# Side-chain changes in a minibinder against a proteasome assembly chaperone family protein

Target sequence: MEGIQIYELKRMDLRGATVIDGFPSVGLVSSIVANYLINALNLTQIGIMDSVYFPTVALVRDGQPMNPVRIYAGPKQDERDQIVVFISEFQPPPNLIKAIASTVLDWAQDARCNLLVCPEGLIVDSKEDEGGDRQVEVYGIGSTDKTMDMIRKNNITVFEEGVITGVAGVLLNEGRKRDFDVITLLSEAHPDYPDARAAARAIEVIDKLLLHTELDARPLYEEAERIEMQLKSIHHQTEVAKKPSEPARPNMYG

Starting binder sequence: GRTPRREESLRFFQLMLGMNEQFLRELQAQAAEAGDSLDPEMAAYIEDLQRHVDNFRARVRLMEAI

A model of the two together, with the target as the first chain:
């Protein structure tokens, strides 16, 4: 799929940096993580990815126009990973997934980045509502022996069997093929709404892996609790009028 | 680093909703133009995106109401 290109708006030394995949995923986990990191680390936009196949829109925020796919980065750090984030608000259609993934990885290699981390939602289809304090599990899988060692060293449960679709799945396979370090982090998430709790758990794992506990996920947990309480209250009031949503399909976002 | 404000999260979700609503409209127009030649995998994706957008809109509206 030709026609996907990255345009650099600001030159920055990214050798050794870690790239975060923020293309939309199940429960919007990757998108929430990407947006959080951009704000929490005060990252600045360094580029865009564009294609004739992308949405024909400009996002406008605080008087600034923004392309559908953007690249943010922070300055090089001595004591923690330099972070690069790809962020998008649209879910890639099937015909773009491989081209997007290849473009990201080609770019990361050309810039001499060391690692690609893909936060992703893992569908939680059926579980008992045991009071709503169930801890979200995060699993990890890596493209190389080095990434698997990182996962085990950090006590991340290994994702032993399953399917990872979308941009994250392709990036993992490409990482293996190219011997490039890719880690997929799968956070248990609800597929039908923004899952800030799942995103917060992924952020805690990323912080542990890359940032040495510099991030504060409390705001995301507080947001999740408010949303969950509101959803339970409204669901109780409208339960007779609504059908249960039961998508019995594989995880398509990622 | 900064801690994201609560209202920034809602604004982010509103932008995501708007983006996906527009993209869905564009894909639906392309599907209508393609007619019988539409790739079945793309047709399934459009149906899934419609469902996702509808669910996401409902959730964003709940967040706005509170």
């Amino acid at each position: 799929m030709e026609g996907i290109q990255i345009y650099e708006l600001k030159r920055m030394d990214l050798r050794g940096a870690t790239v975060i995949d923020g293309f939309p995923s199940v429960g919007l986990v990757s998108s929430i993580v990407a947006n959080y990191l951009i704000n929490a680390l005060n990252l600045t936009q360094i580029g865009i990815m564009d294609s004739v196949y992308f949405p024909t829109v400009a996002l406008v925020r605080d008087g600034q126009p923004m392309n559908p796919v953007r690249i943010y980065a922070g300055p090089k750090q001595d004591e923690r990973d330099q972070i690069v984030v790809f962020i998008s608000e649209f879910q890639p259609p099937p015909n773009l997934i491989k081209a997007i993934a290849s473009t990201v990885l080609d770019w990361a290699q050309d810039a001499r980045c060391n690692l690609l981390v893909c936060p992703e939602g893992l569908i939680v289809d059926s579980k008992e509502d045991e009071g709503g304090d169930r801890q979200v599990e995060v699993y990890g899988i890596g493209s190389t022996d080095k990434t698997m060692d990182m996962i085990r060293k950090n006590n991340i449960t290994v994702f032993e069997e399953g399917v990872i679709t979308g941009v994250a799945g392709v990036l993992l396979n490409e990482g293996r093929k190219r011997d490039f370090d890719v880690i997929t982090l799968l956070s248990e998430a609800h597929p039908d709404y923004p899952d800030a709790r799942a995103a917060a758990r992924a952020i805690e794992v990323i912080d542990k892996l890359l940032l040495h506990t510099e991030l504060d996920a409390r705001p995301l947990y507080e947001e999740a609790e408010r949303i969950e309480m509101q959803l339970k209250s409204i669901h109780h009031q409208t339960e007779v009028a609504k059908k249960p949503s039961e998508p019995a399909r594989p995880n398509m976002y990622g | 680093g900064r801690t994201p404000r609560r209202e920034e999260s809602l604004r982010f979700f509103q932008l995501m909703l708007g983006m996906n609503e527009q993209f869905l409209r564009e894909l639906q127009a392309q599907a209508a133009e393609a007619g019988d030649s539409l790739d079945p995998e793309m047709a399934a994706y459009i149906e899934d995106l419609q469902r996702h957008v509808d669910n996401f809109r409902a959730r964003v509206r709940l967040m706005e109401a509170i």

The target was a proteasome assembly chaperone family protein, and the binder had 66 residues in two helices. The site included the target's loops around Pro55, Phe90 and Pro194, a charged patch at Arg61 and Asp62, and the helix bearing Glu223 and Gln230. All structures were generated by computer, and every effect on binding was predicted from them rather than measured.

## Edges of the interface

The first variant changed binder asparagine 55 to arginine. The asparagine had only grazed target Asp192 and Ser245. The predicted grip stayed about as it was. Arg55 formed a salt bridge with target Asp192, perhaps too exposed to water to add much, and the starting design remained the current lead.

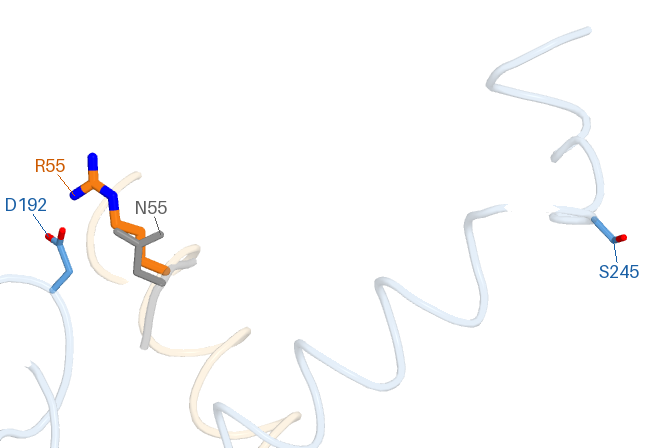
Asparagine 55 (gray) to arginine (orange), with target Asp192 and Ser245 in blue. Throughout, dashed lines are the polar contacts of just the one model drawn; only those that persist from model to model count as bonds in the text.

Binder glutamate 8, whose backbone was hydrogen-bonded to target Arg61, became glutamine. Computed affinity showed no real departure from the current lead. Gln8 held no stable contact, and binder Leu15 also left target Arg61, suggesting that these contacts contributed little.

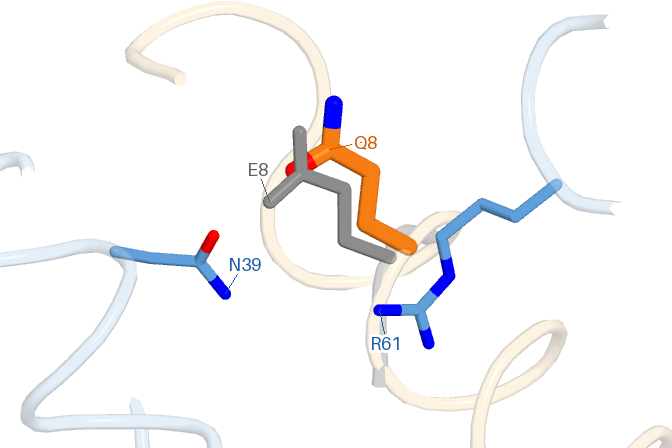
Glutamate 8 to glutamine, with target Asn39 and Arg61.

Isoleucine 66, the binder's last residue, rested on target Gln230 and was changed to leucine. Predicted binding stayed level. Leucine, similar in size and equally nonpolar, made the same contact.

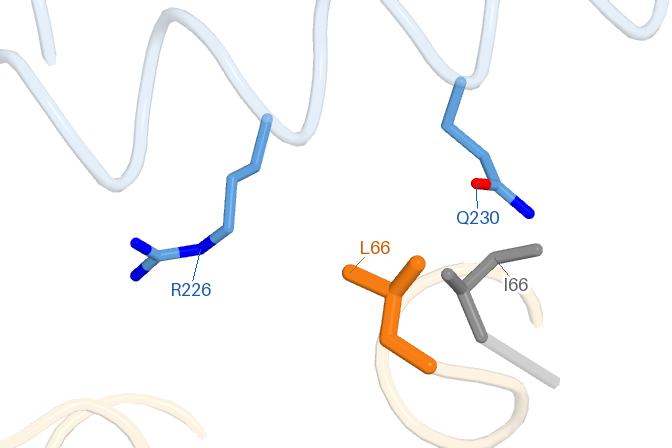
Isoleucine 66 to leucine, with target Arg226 and Gln230.

The same isoleucine against target Gln230 was next changed to threonine. The modelled grip was essentially unaltered. The smaller Thr66 only brushed target Arg226 and Gln230, while contacts appeared elsewhere. A large nonpolar residue seemed unnecessary at this terminus.

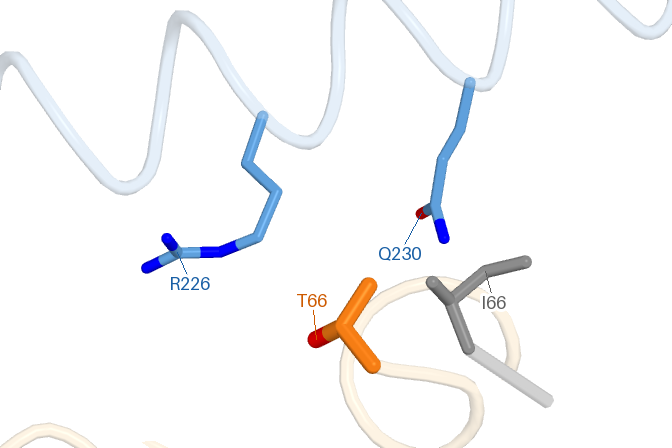
Isoleucine 66 to threonine, with target Arg226 and Gln230.

Binder leucine 62, which lay against target Ile234, became serine. Expected affinity roughly matched the current lead. Ser62 scarcely reached Ile234, so this packing also appeared dispensable. None of these changes was kept.

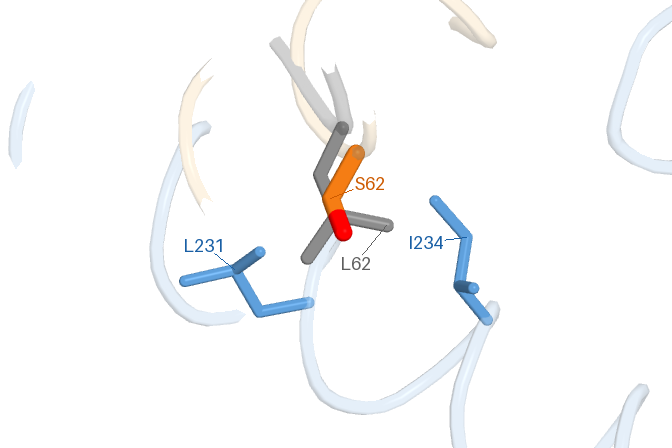
Leucine 62 to serine, with target Leu231 and Ile234.

## The target's Glu223 helix and its Thr56 and Pro194 loops

Binder arginine 5, which had no lasting contact with the target, was changed to phenylalanine. Predicted binding rose sharply, and this variant became the current lead. Phe5 settled against target Pro219, Leu220 and Glu223. The ring probably covered a nonpolar patch that the flexible, charged arginine had left unused.

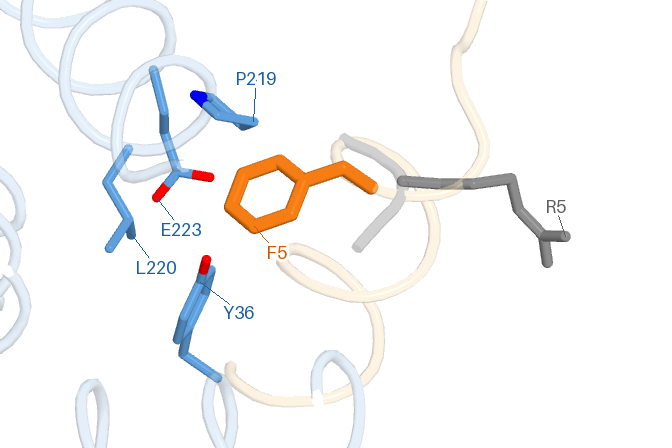
Arginine 5 to phenylalanine, with target Tyr36, Pro219, Leu220 and Glu223.

Binder glutamate 26 and phenylalanine 56 were both changed to arginine. Glu26 had hydrogen-bonded to the backbone and side chain of target Thr56, while Phe56 had touched target Leu28 and Pro194. The predicted grip loosened greatly, and the pair was dropped. Arg26 bonded instead to the backbone of target Phe54, and Arg56 kept only Leu28. Either the lost Thr56 bonds or a charge on nonpolar surface could have been responsible.

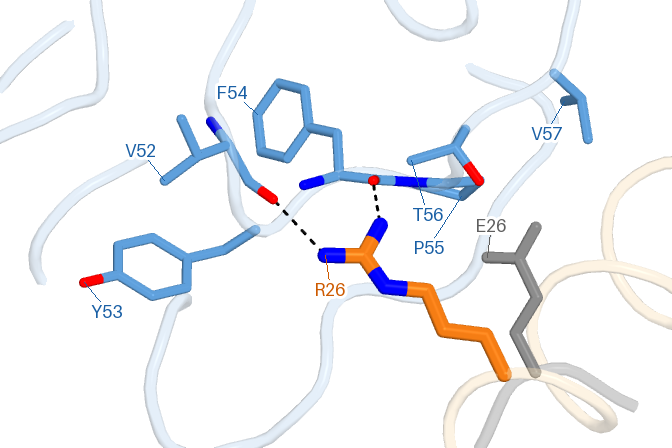
Glutamate 26 to arginine, with target residues Val52 through Val57.

The next variant changed binder glutamate 26 to tyrosine and methionine 42 to valine. The old residues had contacted target Thr56 and Pro93, respectively. Computed affinity fell far below the current lead. No reliable bound arrangement emerged, so contacts could not explain the decline or assign it to either change.

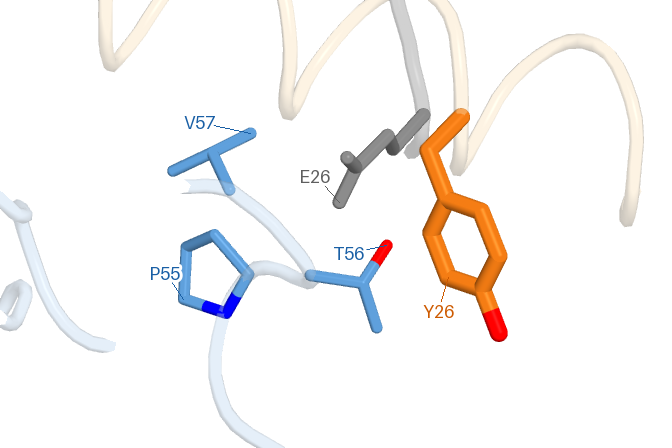
Glutamate 26 to tyrosine, with target Pro55, Thr56 and Val57.

Binder arginine 6 became histidine, and arginine 59 became phenylalanine. Arg6 had pressed against the like-charged target Arg226, and Arg59 had lain across target Tyr193, Pro194 and Ile227. Modelled binding rose, and both changes entered the current lead. His6 hydrogen-bonded to target Glu223, while Phe59 covered Pro194 and Ile227. Relief of repulsion, a better nonpolar match, or both may have helped.

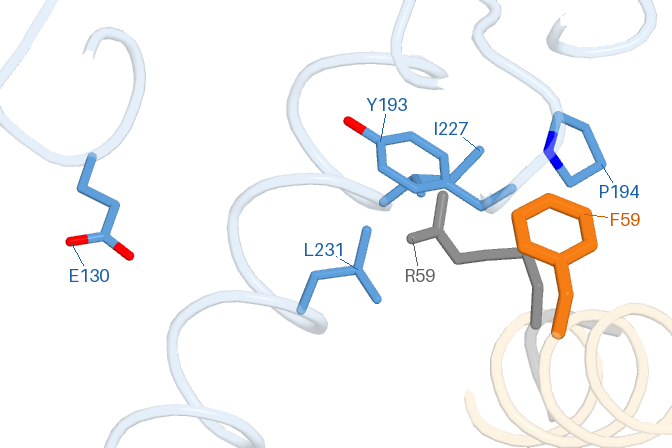
Arginine 59 to phenylalanine, with target Tyr193, Pro194, Ile227 and Leu231.

The binder was then altered by changing arginine 11 to glutamate and phenylalanine 59 to lysine. Arg11 had paired with target Asp62 beside Arg61, and Phe59 had covered target Pro194 and Ile227. The expected grip became much weaker, and the current lead stood. Glu11 paired with Arg61 but sat near Asp62, trading one repulsion for another. Lys59 left Ile227 and touched target Tyr193, Pro194 and Leu231. Losing the ring was a plausible cost, though it was not isolated.

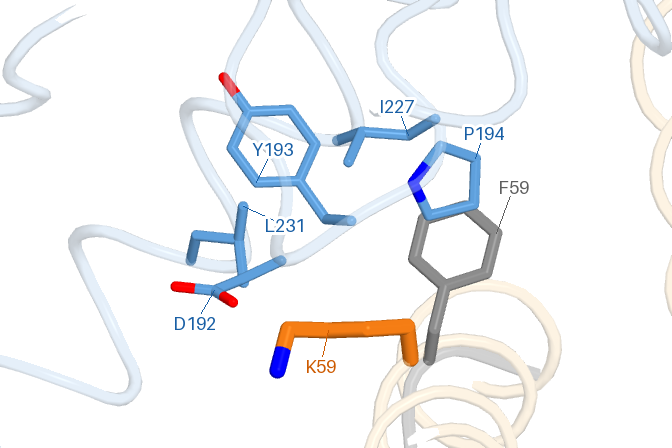
Phenylalanine 59 to lysine, with target Tyr193, Pro194, Ile227 and Leu231.

Binder phenylalanine 5 became proline, and asparagine 20 became glutamate. Phe5 had touched target Tyr36, Pro219, Leu220 and Glu223; Asn20 had touched target Phe90 and bonded to the Glu89 backbone. Predicted affinity declined from the current lead. Pro5 retained only Pro219, and Glu20 lost the hydrogen bond. Both may have mattered, since proline has little reach and a charged glutamate side chain cannot donate a hydrogen bond.

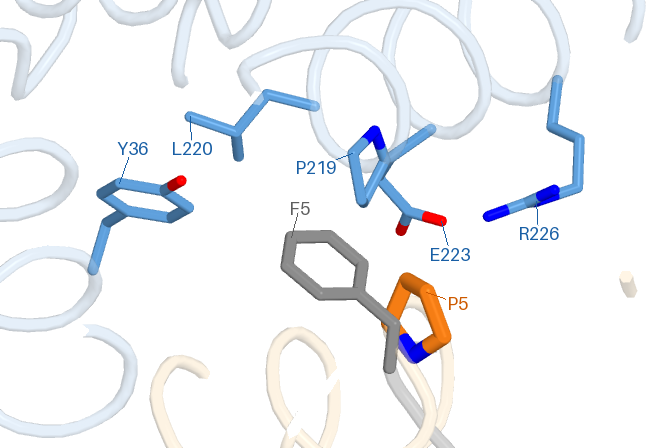
Phenylalanine 5 to proline, with target Tyr36, Pro219, Leu220 and Glu223.

## The surface around target Pro55 and Phe90, and its flanks

Binder methionine 19, set among target Pro55, Val57, Leu59, Glu89 and Phe90, was changed to valine. Computed binding rose, and Val19 joined the current lead. It kept all these partners except Phe90, and binder Met16 gained target Pro24. A compact side chain may have fitted this spot while giving up less flexibility.

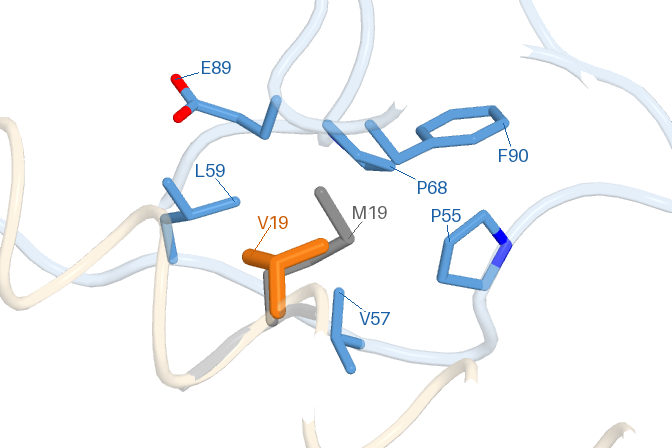
Methionine 19 to valine, with target Pro55, Val57, Leu59, Glu89 and Phe90.

Binder phenylalanine 23 became tyrosine, and phenylalanine 59 became histidine. The former had contacted target Pro55, Phe90 and Pro93, the latter Pro194 and Ile227. The predicted grip held about steady, and neither change was kept. Both new rings preserved those contacts, and Tyr23 added a hydrogen bond to the backbone of target Tyr53. Polar rings seemed tolerated, although opposing effects could have cancelled.

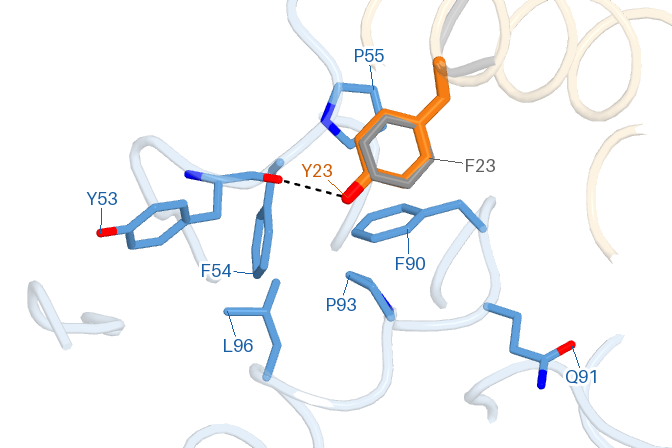
Phenylalanine 23 to tyrosine, with target Tyr53, Phe54, Pro55, Phe90 and Pro93.

Another variant changed binder phenylalanine 13 to arginine and glutamate 26 to lysine. Phe13 had rested on target Ile32 and Pro194, and Glu26 had bonded to target Thr56. Modelled affinity fell steeply from the current lead. Arg13 lost Ile32 and formed a salt bridge with target Glu223, which binder His6 released. Lys26 bonded to the backbones of target Val52 and Phe54. The new polar contacts may have been poor compensation for lost nonpolar packing.

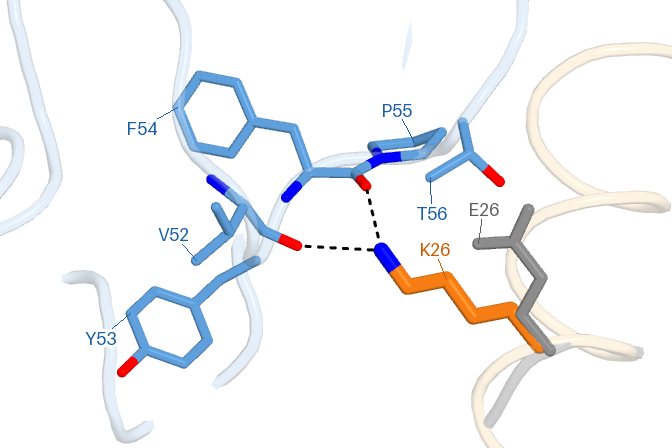
Glutamate 26 to lysine, with target Val52, Phe54 and Thr56.

Binder methionine 16, against target Pro24, Leu28 and Glu89, became phenylalanine, while phenylalanine 59, on target Pro194 and Ile227, became valine. Predicted binding dropped, and the pair was set aside. Phe16 kept the same partners, but binder Val59, Leu62 and Ile66 all lacked contact with Ile227. Thinner packing there, or crowding by Phe16, could have accounted for the drop.

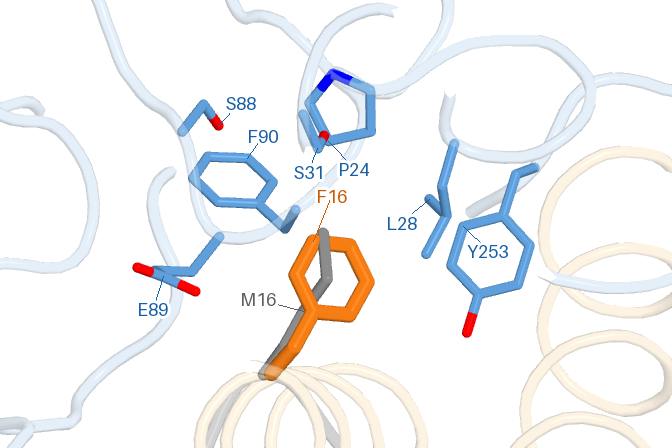
Methionine 16 to phenylalanine, with target Pro24, Leu28 and Glu89.

Binder histidine 6, hydrogen-bonded to target Glu223, was returned to arginine. The computed grip was much the same, and His6 stayed. Arg6 again lay against target Arg226, while binder Ser9 took up a bond to Glu223. This suggested that Phe59 had supplied most of the earlier gain from changing positions 6 and 59 together.

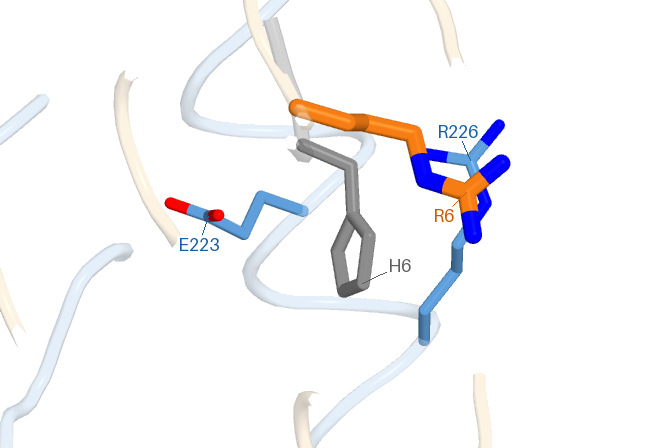
Histidine 6 to arginine, with target Glu223 and Arg226.

Binder tyrosine 45 was changed to methionine. It had bonded to the backbone of target Gln91 and lain along Pro92, Pro93 and Pro94. Expected affinity declined from the current lead. Met45 touched only Pro94, probably because it offered neither a flat ring for the prolines nor a hydroxyl for the backbone.

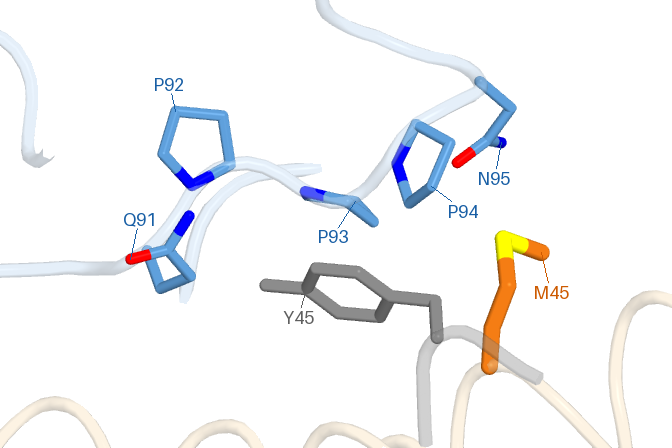
Tyrosine 45 to methionine, with target residues Gln91 through Asn95.

Binder glutamate 26, bonded to target Thr56, became lysine, and asparagine 55, in faint contact with target Asp192, became glutamate. Predicted binding stayed level, and neither change was adopted. Lys26 again bonded to the backbones of target Val52 and Phe54, while Glu55 sat near the like-charged Asp192. Lysine thus appeared tolerable, pointing to Arg13 as the likelier cause of the steep decline when those two were combined.

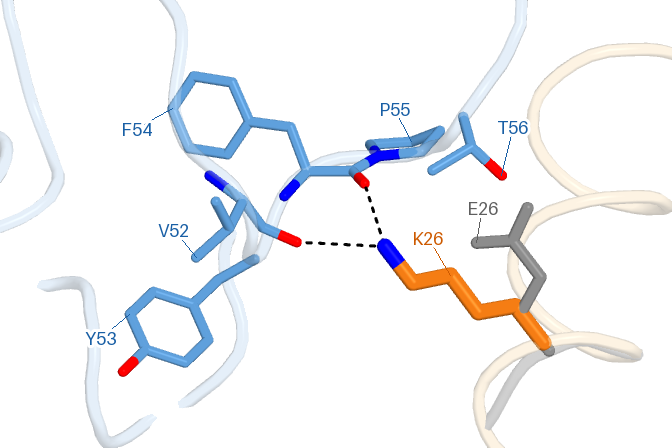
Glutamate 26 to lysine, with target residues Val52 through Thr56.

## The interface as a whole

The best design carried arginine 5 to phenylalanine, arginine 6 to histidine, methionine 19 to valine and arginine 59 to phenylalanine. It was predicted to bind far better than the start, with a confidently modelled interface.

Final binder sequence: GRTPFHEESLRFFQLMLGVNEQFLRELQAQAAEAGDSLDPEMAAYIEDLQRHVDNFRAFVRLMEAI

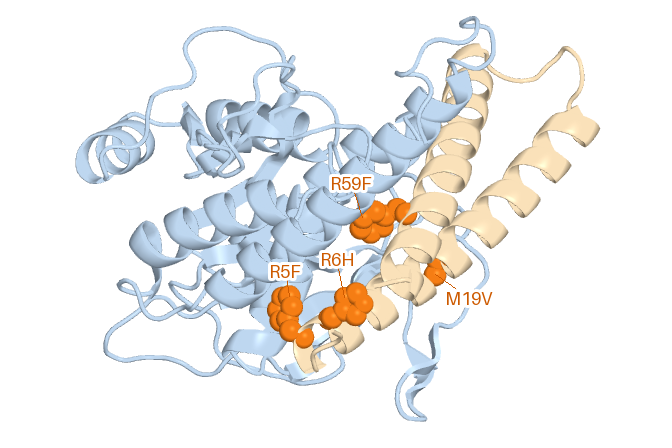
The final complex, with the target in pale blue, the binder in pale orange and the side chains that differ from the start as orange spheres.

The predictions favored aromatic rings on the target's proline-bearing patches. The clearest cases were binder Phe5 against target Pro219 and Leu220, and binder Tyr45 along target Pro92 to Pro94. Paired changes also suggested keeping rings at binder positions 13, 56 and 59, around target Pro194. In the binder's central stretch, valine was preferred to methionine at 19, and the best design retained Met16, a hydrogen-bonding Asn20 and a ring at 23.

Binder position 26 appeared to accept glutamate or lysine, each able to bond to the target's Thr56 loop, while positions 6, 8, 55, 62 and 66 tolerated the substitutions tried. The predictions disfavored variants that replaced the packing rings with charged or smaller side chains, and an added salt bridge at the edge brought no clear benefit.